Tuning a minibinder against a C39 peptidase domain protein

The target was a Bacteroidales protein containing a cysteine peptidase family C39 domain. Its binding site combined a helical patch of acidic and nonpolar residues, an exposed strand, and a basic loop leading into a helical stretch rich in aromatic side chains.

Target sequence: MKFVRQRDSMQCGASCLKMICDEYKGTYSYEELSELCSVTSEGVSMLGIYQIAKQIGFIPECRRISSKQLAASLLPCILHWNQKHFVVLYKYDKKGAFYIADPSKGLVKYQKEEFEKHWLSTEVDGESNGLAMFLKPTDLFYNKKTETKTVERRSFRFLLSYILQYKKYFSIIFLGL

Starting binder sequence: DEKREEKFKTFLAVALIIMFKLQKDGKLDGDIKIRIYKNPEENIYIFVARFRLKDGDSLYLFFIYKDN

A model of the two together, with the target as the first chain:
């Protein structure tokens, strides 16, 4: 797992997505993922991460499951951690250890008991569950449709001439000057 | 799609206004980066403009187009 540290406490979702993207050999940069995560009004949330995963061409699936079910699941996956944080589970070994890429701490190995203190958050019918997101890449993920352009400051005359074709934008431009 | 193009032209108009204001105030540091994140299958398009500032921060403009 290629580790990606969050740039601040609000960037754990972007870091998790970046690590998942790199594992599947995608071309999305941290800057792009950080921008996308900033668009959601949900802040850093499982719903926000889910929507961005779809936007970049994953099929995300959120599940509330037990540690046993998680150990049988396809990796890597994103975990909801300590109720407010997100981490990547990238390995489960034969000895029952969980290998976590935590955007705030680095690569951390947890034994089951300590892992469950951070991950398990609900109880249903006497069974403790945690929230996980599984991601499957699609052709859209590999055939990235993102366009990136750098607009030089001198190019504002071109943009202005383009916009002047639309009289309704004159008042917006005038008021903003 | 005409509605998507209209949304993008509005985005550019707003981005131009922001650029002029930052330039007039002497705050703009460098060129403007524009990204268009496309998901044609969901028909969702996200337009982003980044304005780098001289104090080291950046300002972002976001427009989202989603076809019904």
């Amino acid at each position: 797992m290629k580790f990606v540290r969050q740039r601040d406490s609000m960037q754990c979702g972007a870091s998790c997505l970046k690590m998942i993207c790199d594992e599947y050999k995608g071309t999305y940069s941290y800057e792009e993922l950080s921008e996308l995560c900033s668009v959601t009004s949900e802040g850093v949330s499982m719903l926000g991460i889910y929507q961005i995963a779809k936007q970049i061409g994953f099929i995300p699936e959120c599940r509330r499951i037990s540690s046993k079910q998680l150990a049988a699941s396809l990796l890597p996956c994103i975990l909801h951690w300590n109720q407010k944080h997100f981490v990547v589970l990238y390995k489960y070994d034969k000895k029952g250890a969980f290998y976590i890429a935590d955007p705030s701490k680095g690569l951390v190995k947890y034994q089951k008991e300590e892992f469950e203190k951070h991950w398990l958050s609900t109880e249903v019918d006497g069974e403790s569950n945690g929230l996980a997101m599984f991601l499957k890449p699609t052709d859209l993920f590999y055939n990235k449709k993102t366009e990136t352009k750098t607009v030089e400051r001198r190019s504002f005359r071109f943009l202005l001439s383009y916009i002047l074709q639309y009289k309704k934008y004159f008042s917006i431009i005038f008021l903003g000057l | 799609d005409e509605k998507r193009e209209e949304k993008f032209k509005t985005f550019l108009a707003v981005a131009l206004i922001i650029m002029f204001k930052l330039q007039k105030d002497g705050k703009l540091d460098g060129d403007i980066k524009i990204r268009i994140y496309k998901n044609p299958e969901e028909n969702i398009y996200i337009f982003v403009a980044r304005f780098r500032l001289k104090d080291g921060d950046s300002l972002y403009l976001f427009f989202i187009y989603k076809d019904n």

The 68-residue binder laid its first helix along the aromatic stretch, paired its first strand with target E147 to V151, and covered target E31 to V39 with its sheet. Every structure and binding outcome described here was computed, not measured. Each trial mutated the working design, the best so far, and was compared with it.

Trial 1 combined T10F, I32A, E41V and E42P, and predicted affinity decreased. Binder I32 had paired its backbone with target V151, while the other three had little target contact. Alanine may have weakened that strand, but the variant could not be placed reliably on the target, and no single mutation could be blamed.

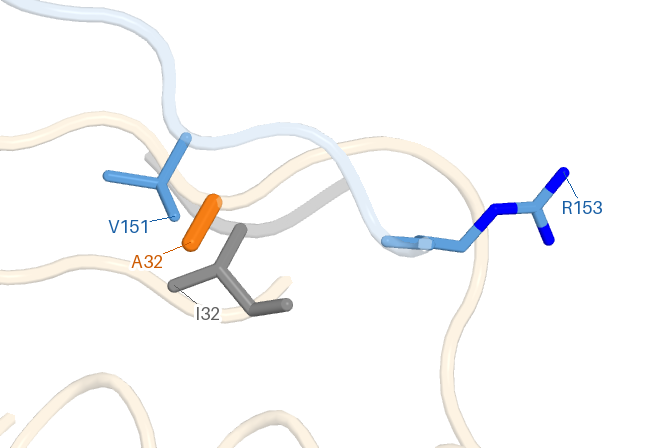
I32A near target V151 and R153, with the old side chain gray, the new one orange and target residues blue. The close-ups each come from a single predicted structure, whose polar contacts are dashed; the text goes by what most predictions agree on, which may be fewer bonds.

Trial 2 introduced K9R, A13V, Y60F and F62D, and the modelled interaction got much weaker. The original residues had rested against target Y166, Y169, E35 and V39, respectively. No dependable complex emerged. The sharpest chemical change was F62D, which put a charge where a ring had met valine, though any of the four could have contributed.

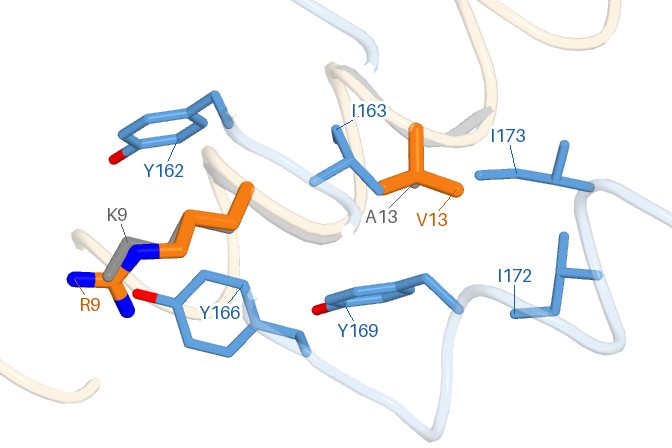
K9R and A13V, overlaid on the earlier pose, with target Y162, Y166 and Y169.

In trial 3, R50N was predicted to improve binding. Binder R50 had formed a salt bridge with target E31, whereas asparagine only grazed target E31 and E35. Contacts also shifted along the binder helix, where K9 and A13 gained target Y162 and L16 traded target F156 for F158. The local contacts did not explain the gain. R50N entered the working design.

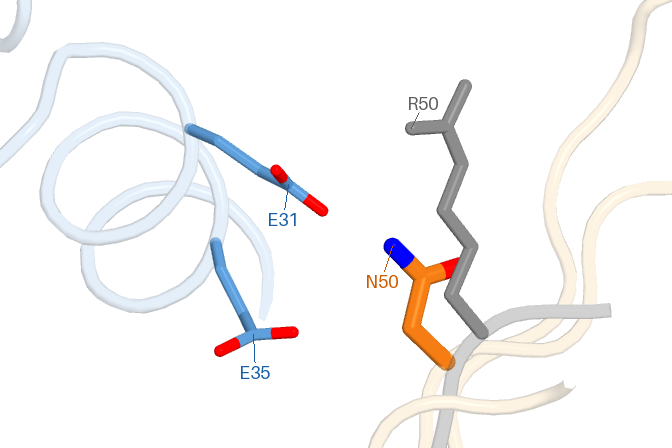
R50N beside target E31 and E35.

Trial 4 made F62D alone, and predicted binding was greatly reduced. Aspartate still touched target V39, as phenylalanine had, but a carboxylate against a nonpolar side chain gives up water without gaining a polar partner. That cost probably explained the loss and may have contributed in trial 2.

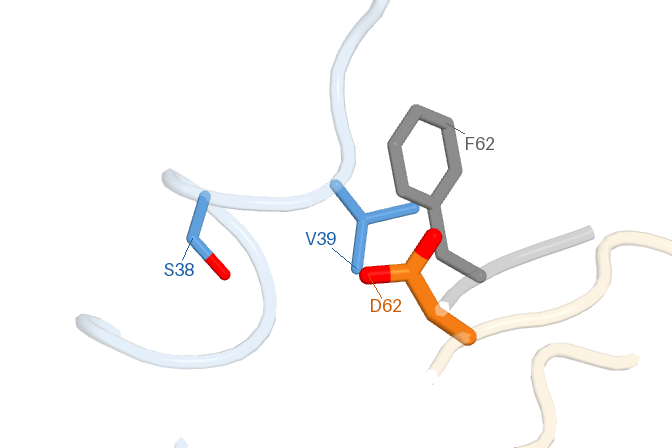
F62D beside target S38 and V39.

With L12Q in trial 5, predicted affinity decreased sharply. Binder L12 had lain against the ring of target Y162, and the glutamine variant had no trustworthy bound arrangement. A polar amide was probably a poor substitute for leucine on this aromatic surface.

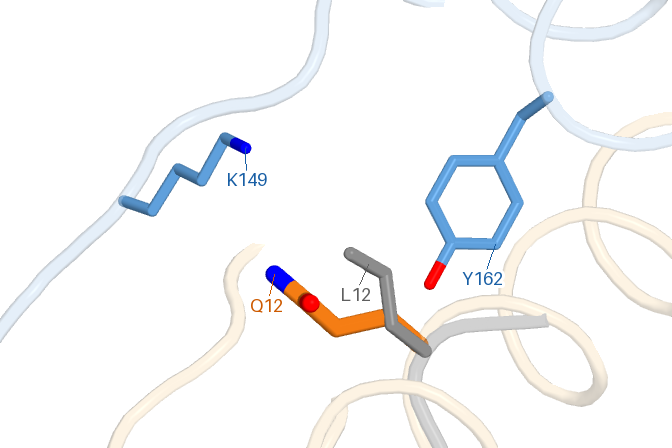
L12Q, overlaid on the earlier pose, with target K149 and Y162.

Trial 6 combined L12V, Q23E, I32L and K38P, and the modelled interaction got stronger. Binder V12 kept a nonpolar contact with target Y162, E23 added a salt bridge to target R154, and L32 preserved the backbone pairing with target V151. Binder P38 stayed against target K145 but gave up the lysine's salt bridge to target E147. All four were carried forward, with their separate contributions unresolved.

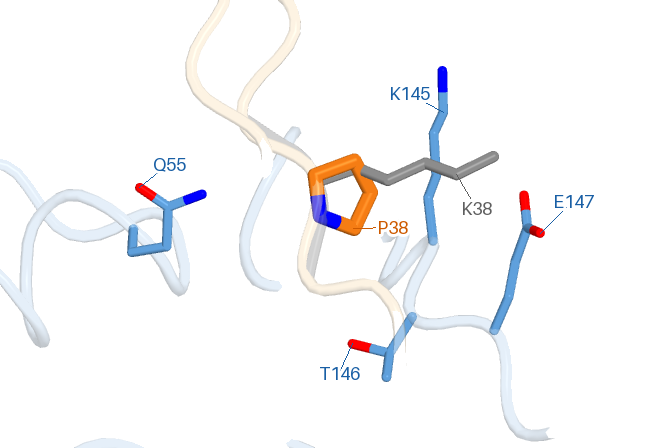
K38P with target Q55, K145, T146 and E147.

Trial 7 brought T10I, E23Q, L32I and I36V, leaving predicted binding essentially unchanged. Binder I10 settled against target Y169, Q23 lost the bridge to target R154, and both strand mutations kept their backbone hydrogen bonds. Reversing two mutations from trial 6 at no evident cost hinted that neither was essential, although the accompanying changes could have compensated. The working design stayed as it was.

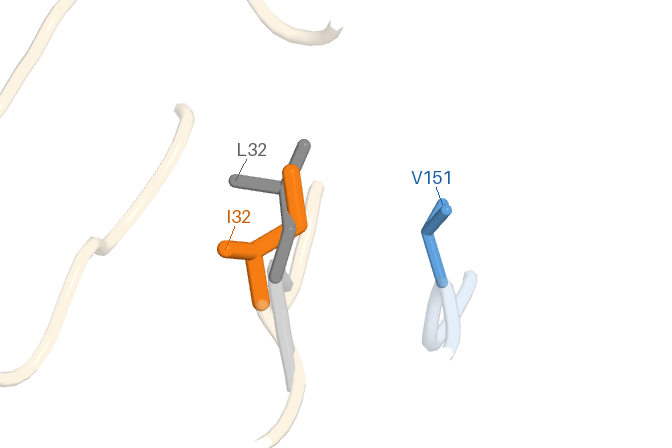
L32I next to target V151.

In trial 8, K9P was predicted to impair binding. Binder K9 had leaned on target Y166, while proline lost that contact and only brushed target Y162. Lysine's long hydrocarbon stem can cover an aromatic ring. Proline lacks that reach and may also have distorted the binder helix.

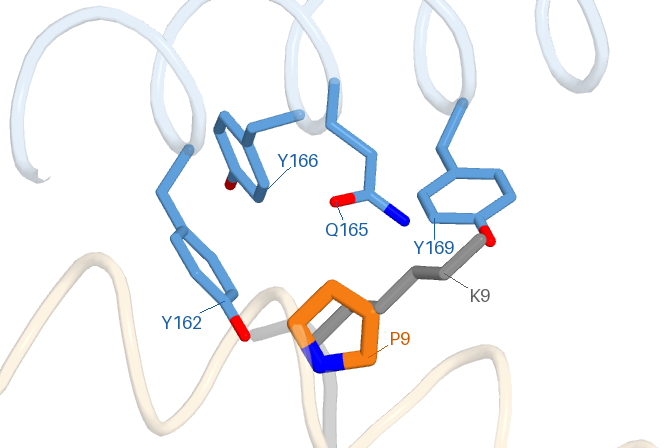
K9P with target Y162, Q165, Y166 and Y169.

Trial 9 made E42D, and predicted affinity held about steady. Both acids formed a salt bridge from this binder loop to target K54, suggesting that the loop could accommodate the shorter side chain. The mutation was not kept.

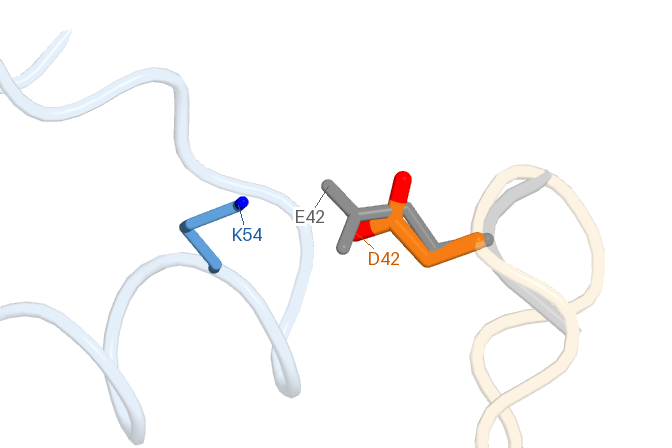
E42D beside target K54.

Trial 10 introduced A13L, D29N, R35E and N39Q, and predicted binding was greatly reduced. Binder R35 had formed salt bridges with target E31 and E35, and binder N39 had hydrogen-bonded to the backbone of target K54. The other two had made only glancing contacts. Repulsion between the new glutamate and the target's acids was a plausible cause, but with four mutations and no reliable placement it remained an inference.

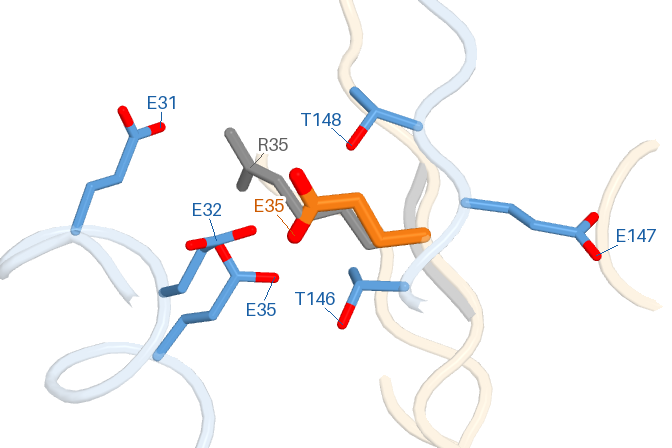
R35E, overlaid on the earlier pose, with target E31, E32, E35 and T148.

With R35K in trial 11, the modelled interaction got weaker. Lysine retained the positive charge and still touched target T148, but lost the hydrogen bond to it and the salt bridges to target E31 and E35. Nearby, binder K33 lost its bridge to target E31, and binder Y37 its hydrogen bond to target E32. Charge alone seemed insufficient: arginine's broad guanidinium group can engage several partners and may have organized this whole network.

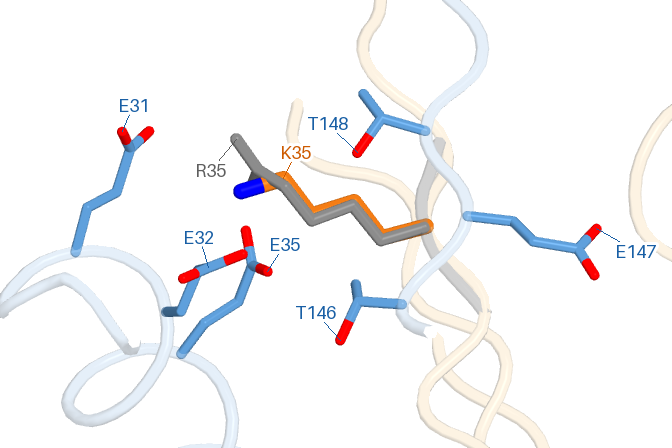
R35K with target E31, E32, E35 and T148.

In trial 12, F20S left predicted binding about the same. Binder F20 had nestled against target F156 and L159, whereas serine made no lasting contact. The contacts did not explain why losing the ring cost so little. The working design retained phenylalanine.

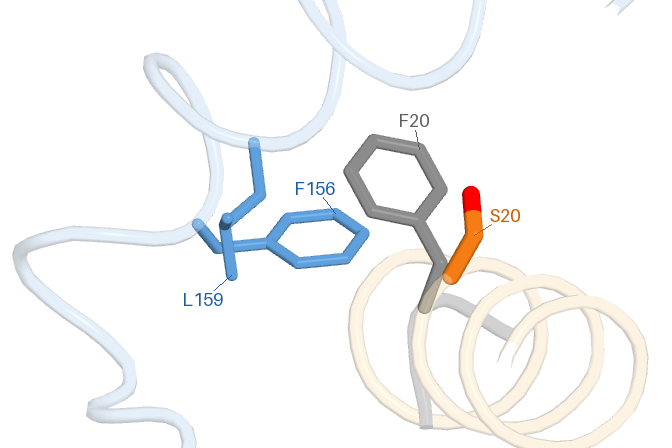
F20S near target F156 and L159.

Trial 13 made E6K, with no clear change in predicted affinity. By then binder E6 had no persistent target contact, and lysine merely skimmed target Y169. The position was probably too peripheral for a charge reversal to matter, and the mutation was set aside.

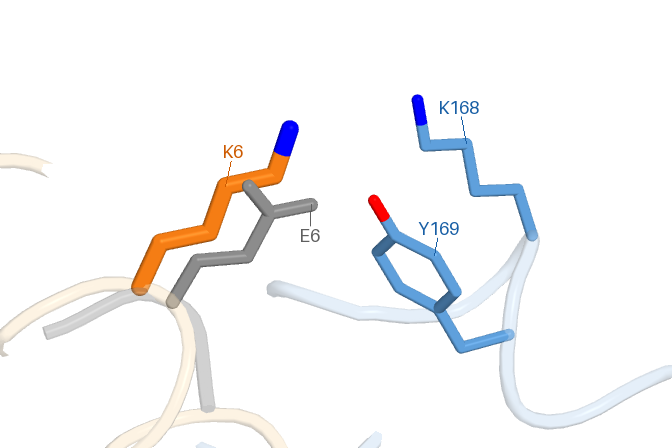
E6K near target K168 and Y169.

After E23D in trial 14, the modelled interaction was about as strong as before. Glutamate had formed a salt bridge with target R154, while aspartate paired with target R153 and R157. The binder's own K54 also came close to target R153, a like charge. The arginine cluster apparently offered partners for either acid, and glutamate stayed.

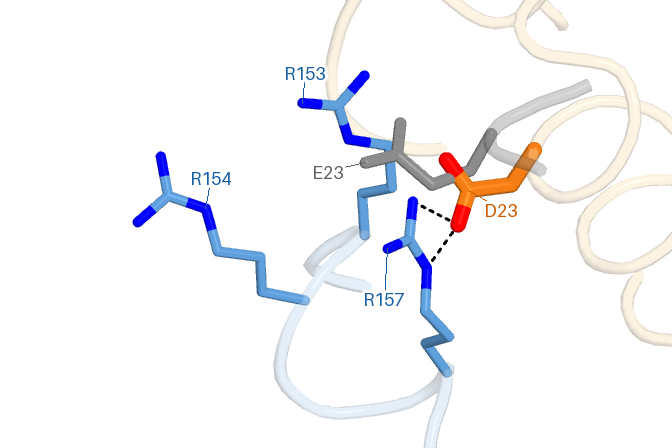
E23D with target R153, R154 and R157.

Trial 15 made L28I, and predicted binding was effectively unchanged. Both residues lay against target R153 and hydrogen-bonded to it through the binder backbone, so side-chain branching seemed unimportant in this loop. Leucine was retained.

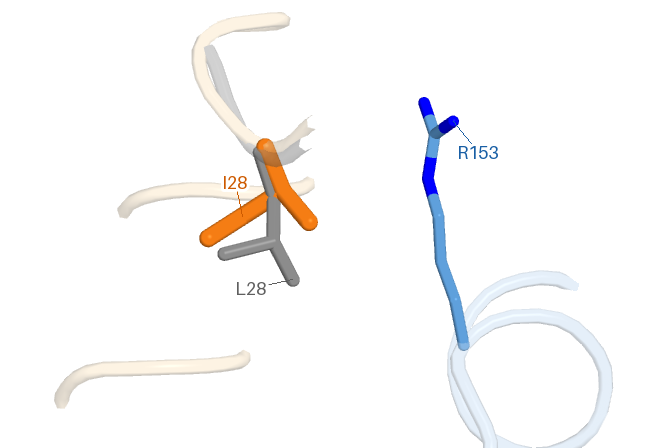
L28I beside target R153, with the old binder overlaid on the new pose.

Trial 16 combined I17L, I34V, N39Y and E42K, and predicted affinity stayed roughly level. Binder L17 lost contact with target F170, while V34 kept the backbone pairing with target K149. Binder Y39 hydrogen-bonded to the target backbone at Q51 instead of K54. Binder K42 lost the salt bridge to target K54, but neighbouring binder E41 took it over. Such exchanges may have balanced out, and none of the mutations was adopted.

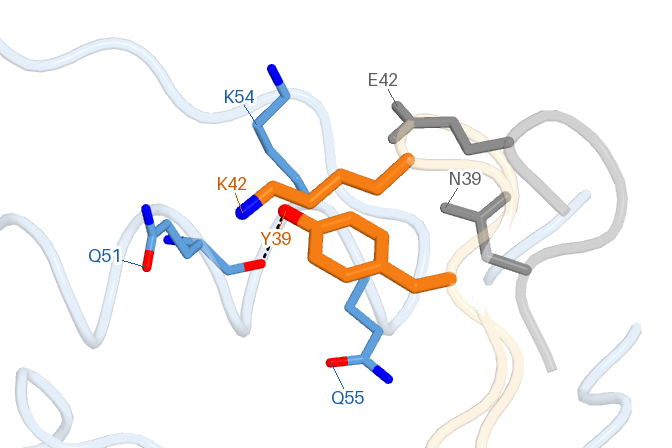
N39Y and E42K with target Q51, K54 and Q55, the old binder overlaid on the new pose.

In trial 17, V48I increased predicted affinity. Valine, on the binder's second strand, had touched target E35 and V39. Isoleucine kept both contacts and also reached target L36. Its extra carbon probably filled space against the target helix while preserving the branched shape that suits a strand. V48I joined the working design.

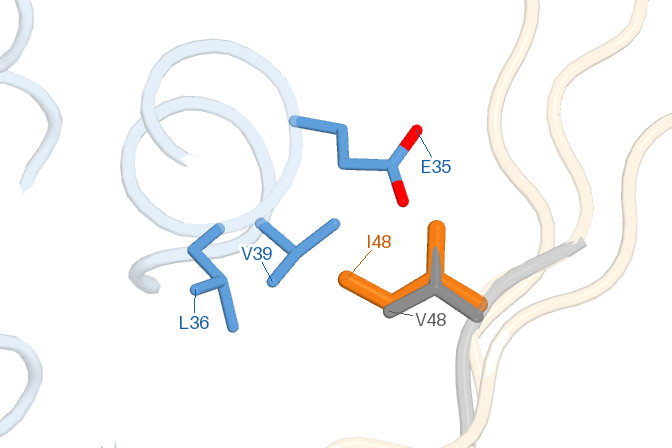
V48I with target E35, L36 and V39.

That design was the best overall, carrying L12V, Q23E, I32L, K38P, V48I and R50N. Its predicted binding was greatly improved over the start, and in its model binder N50 formed a hydrogen bond with target E35.

Final binder sequence: DEKREEKFKTFVAVALIIMFKLEKDGKLDGDLKIRIYPNPEENIYIFIANFRLKDGDSLYLFFIYKDN

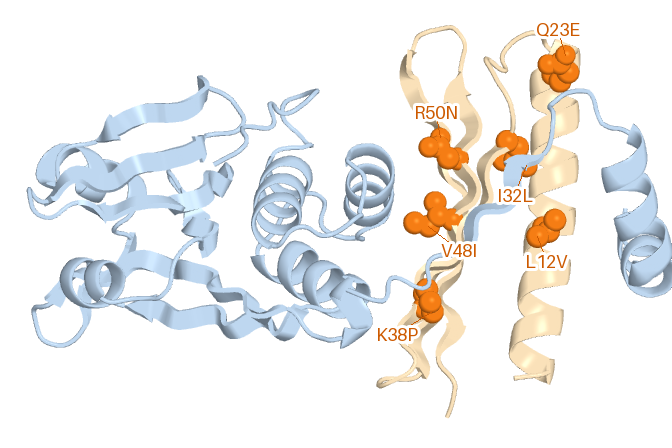
The whole final complex, with the target pale blue, the binder pale orange and side chains that differ from the start as orange spheres.

The predictions favored a binder whose residues 32, 34 and 36 paired through the backbone with target V151, K149 and E147, with some freedom among branched nonpolar side chains. Facing target E31 and E35, they favored arginine at binder position 35, flanked by K33 and Y37, but asparagine over arginine at position 50. Over target L36 and V39 they favored nonpolar cover, supplied by binder I48 and F62. On the binder helix, they favored lysine at position 9 against target Y166 and a nonpolar residue at 12 against target Y162.

Binder positions 6, 20, 23, 28 and 42 appeared more permissive. The changes to avoid, by these predictions, were aspartate at binder position 62, a polar amide at 12, proline at 9, and replacing arginine at 35, even with another positive charge.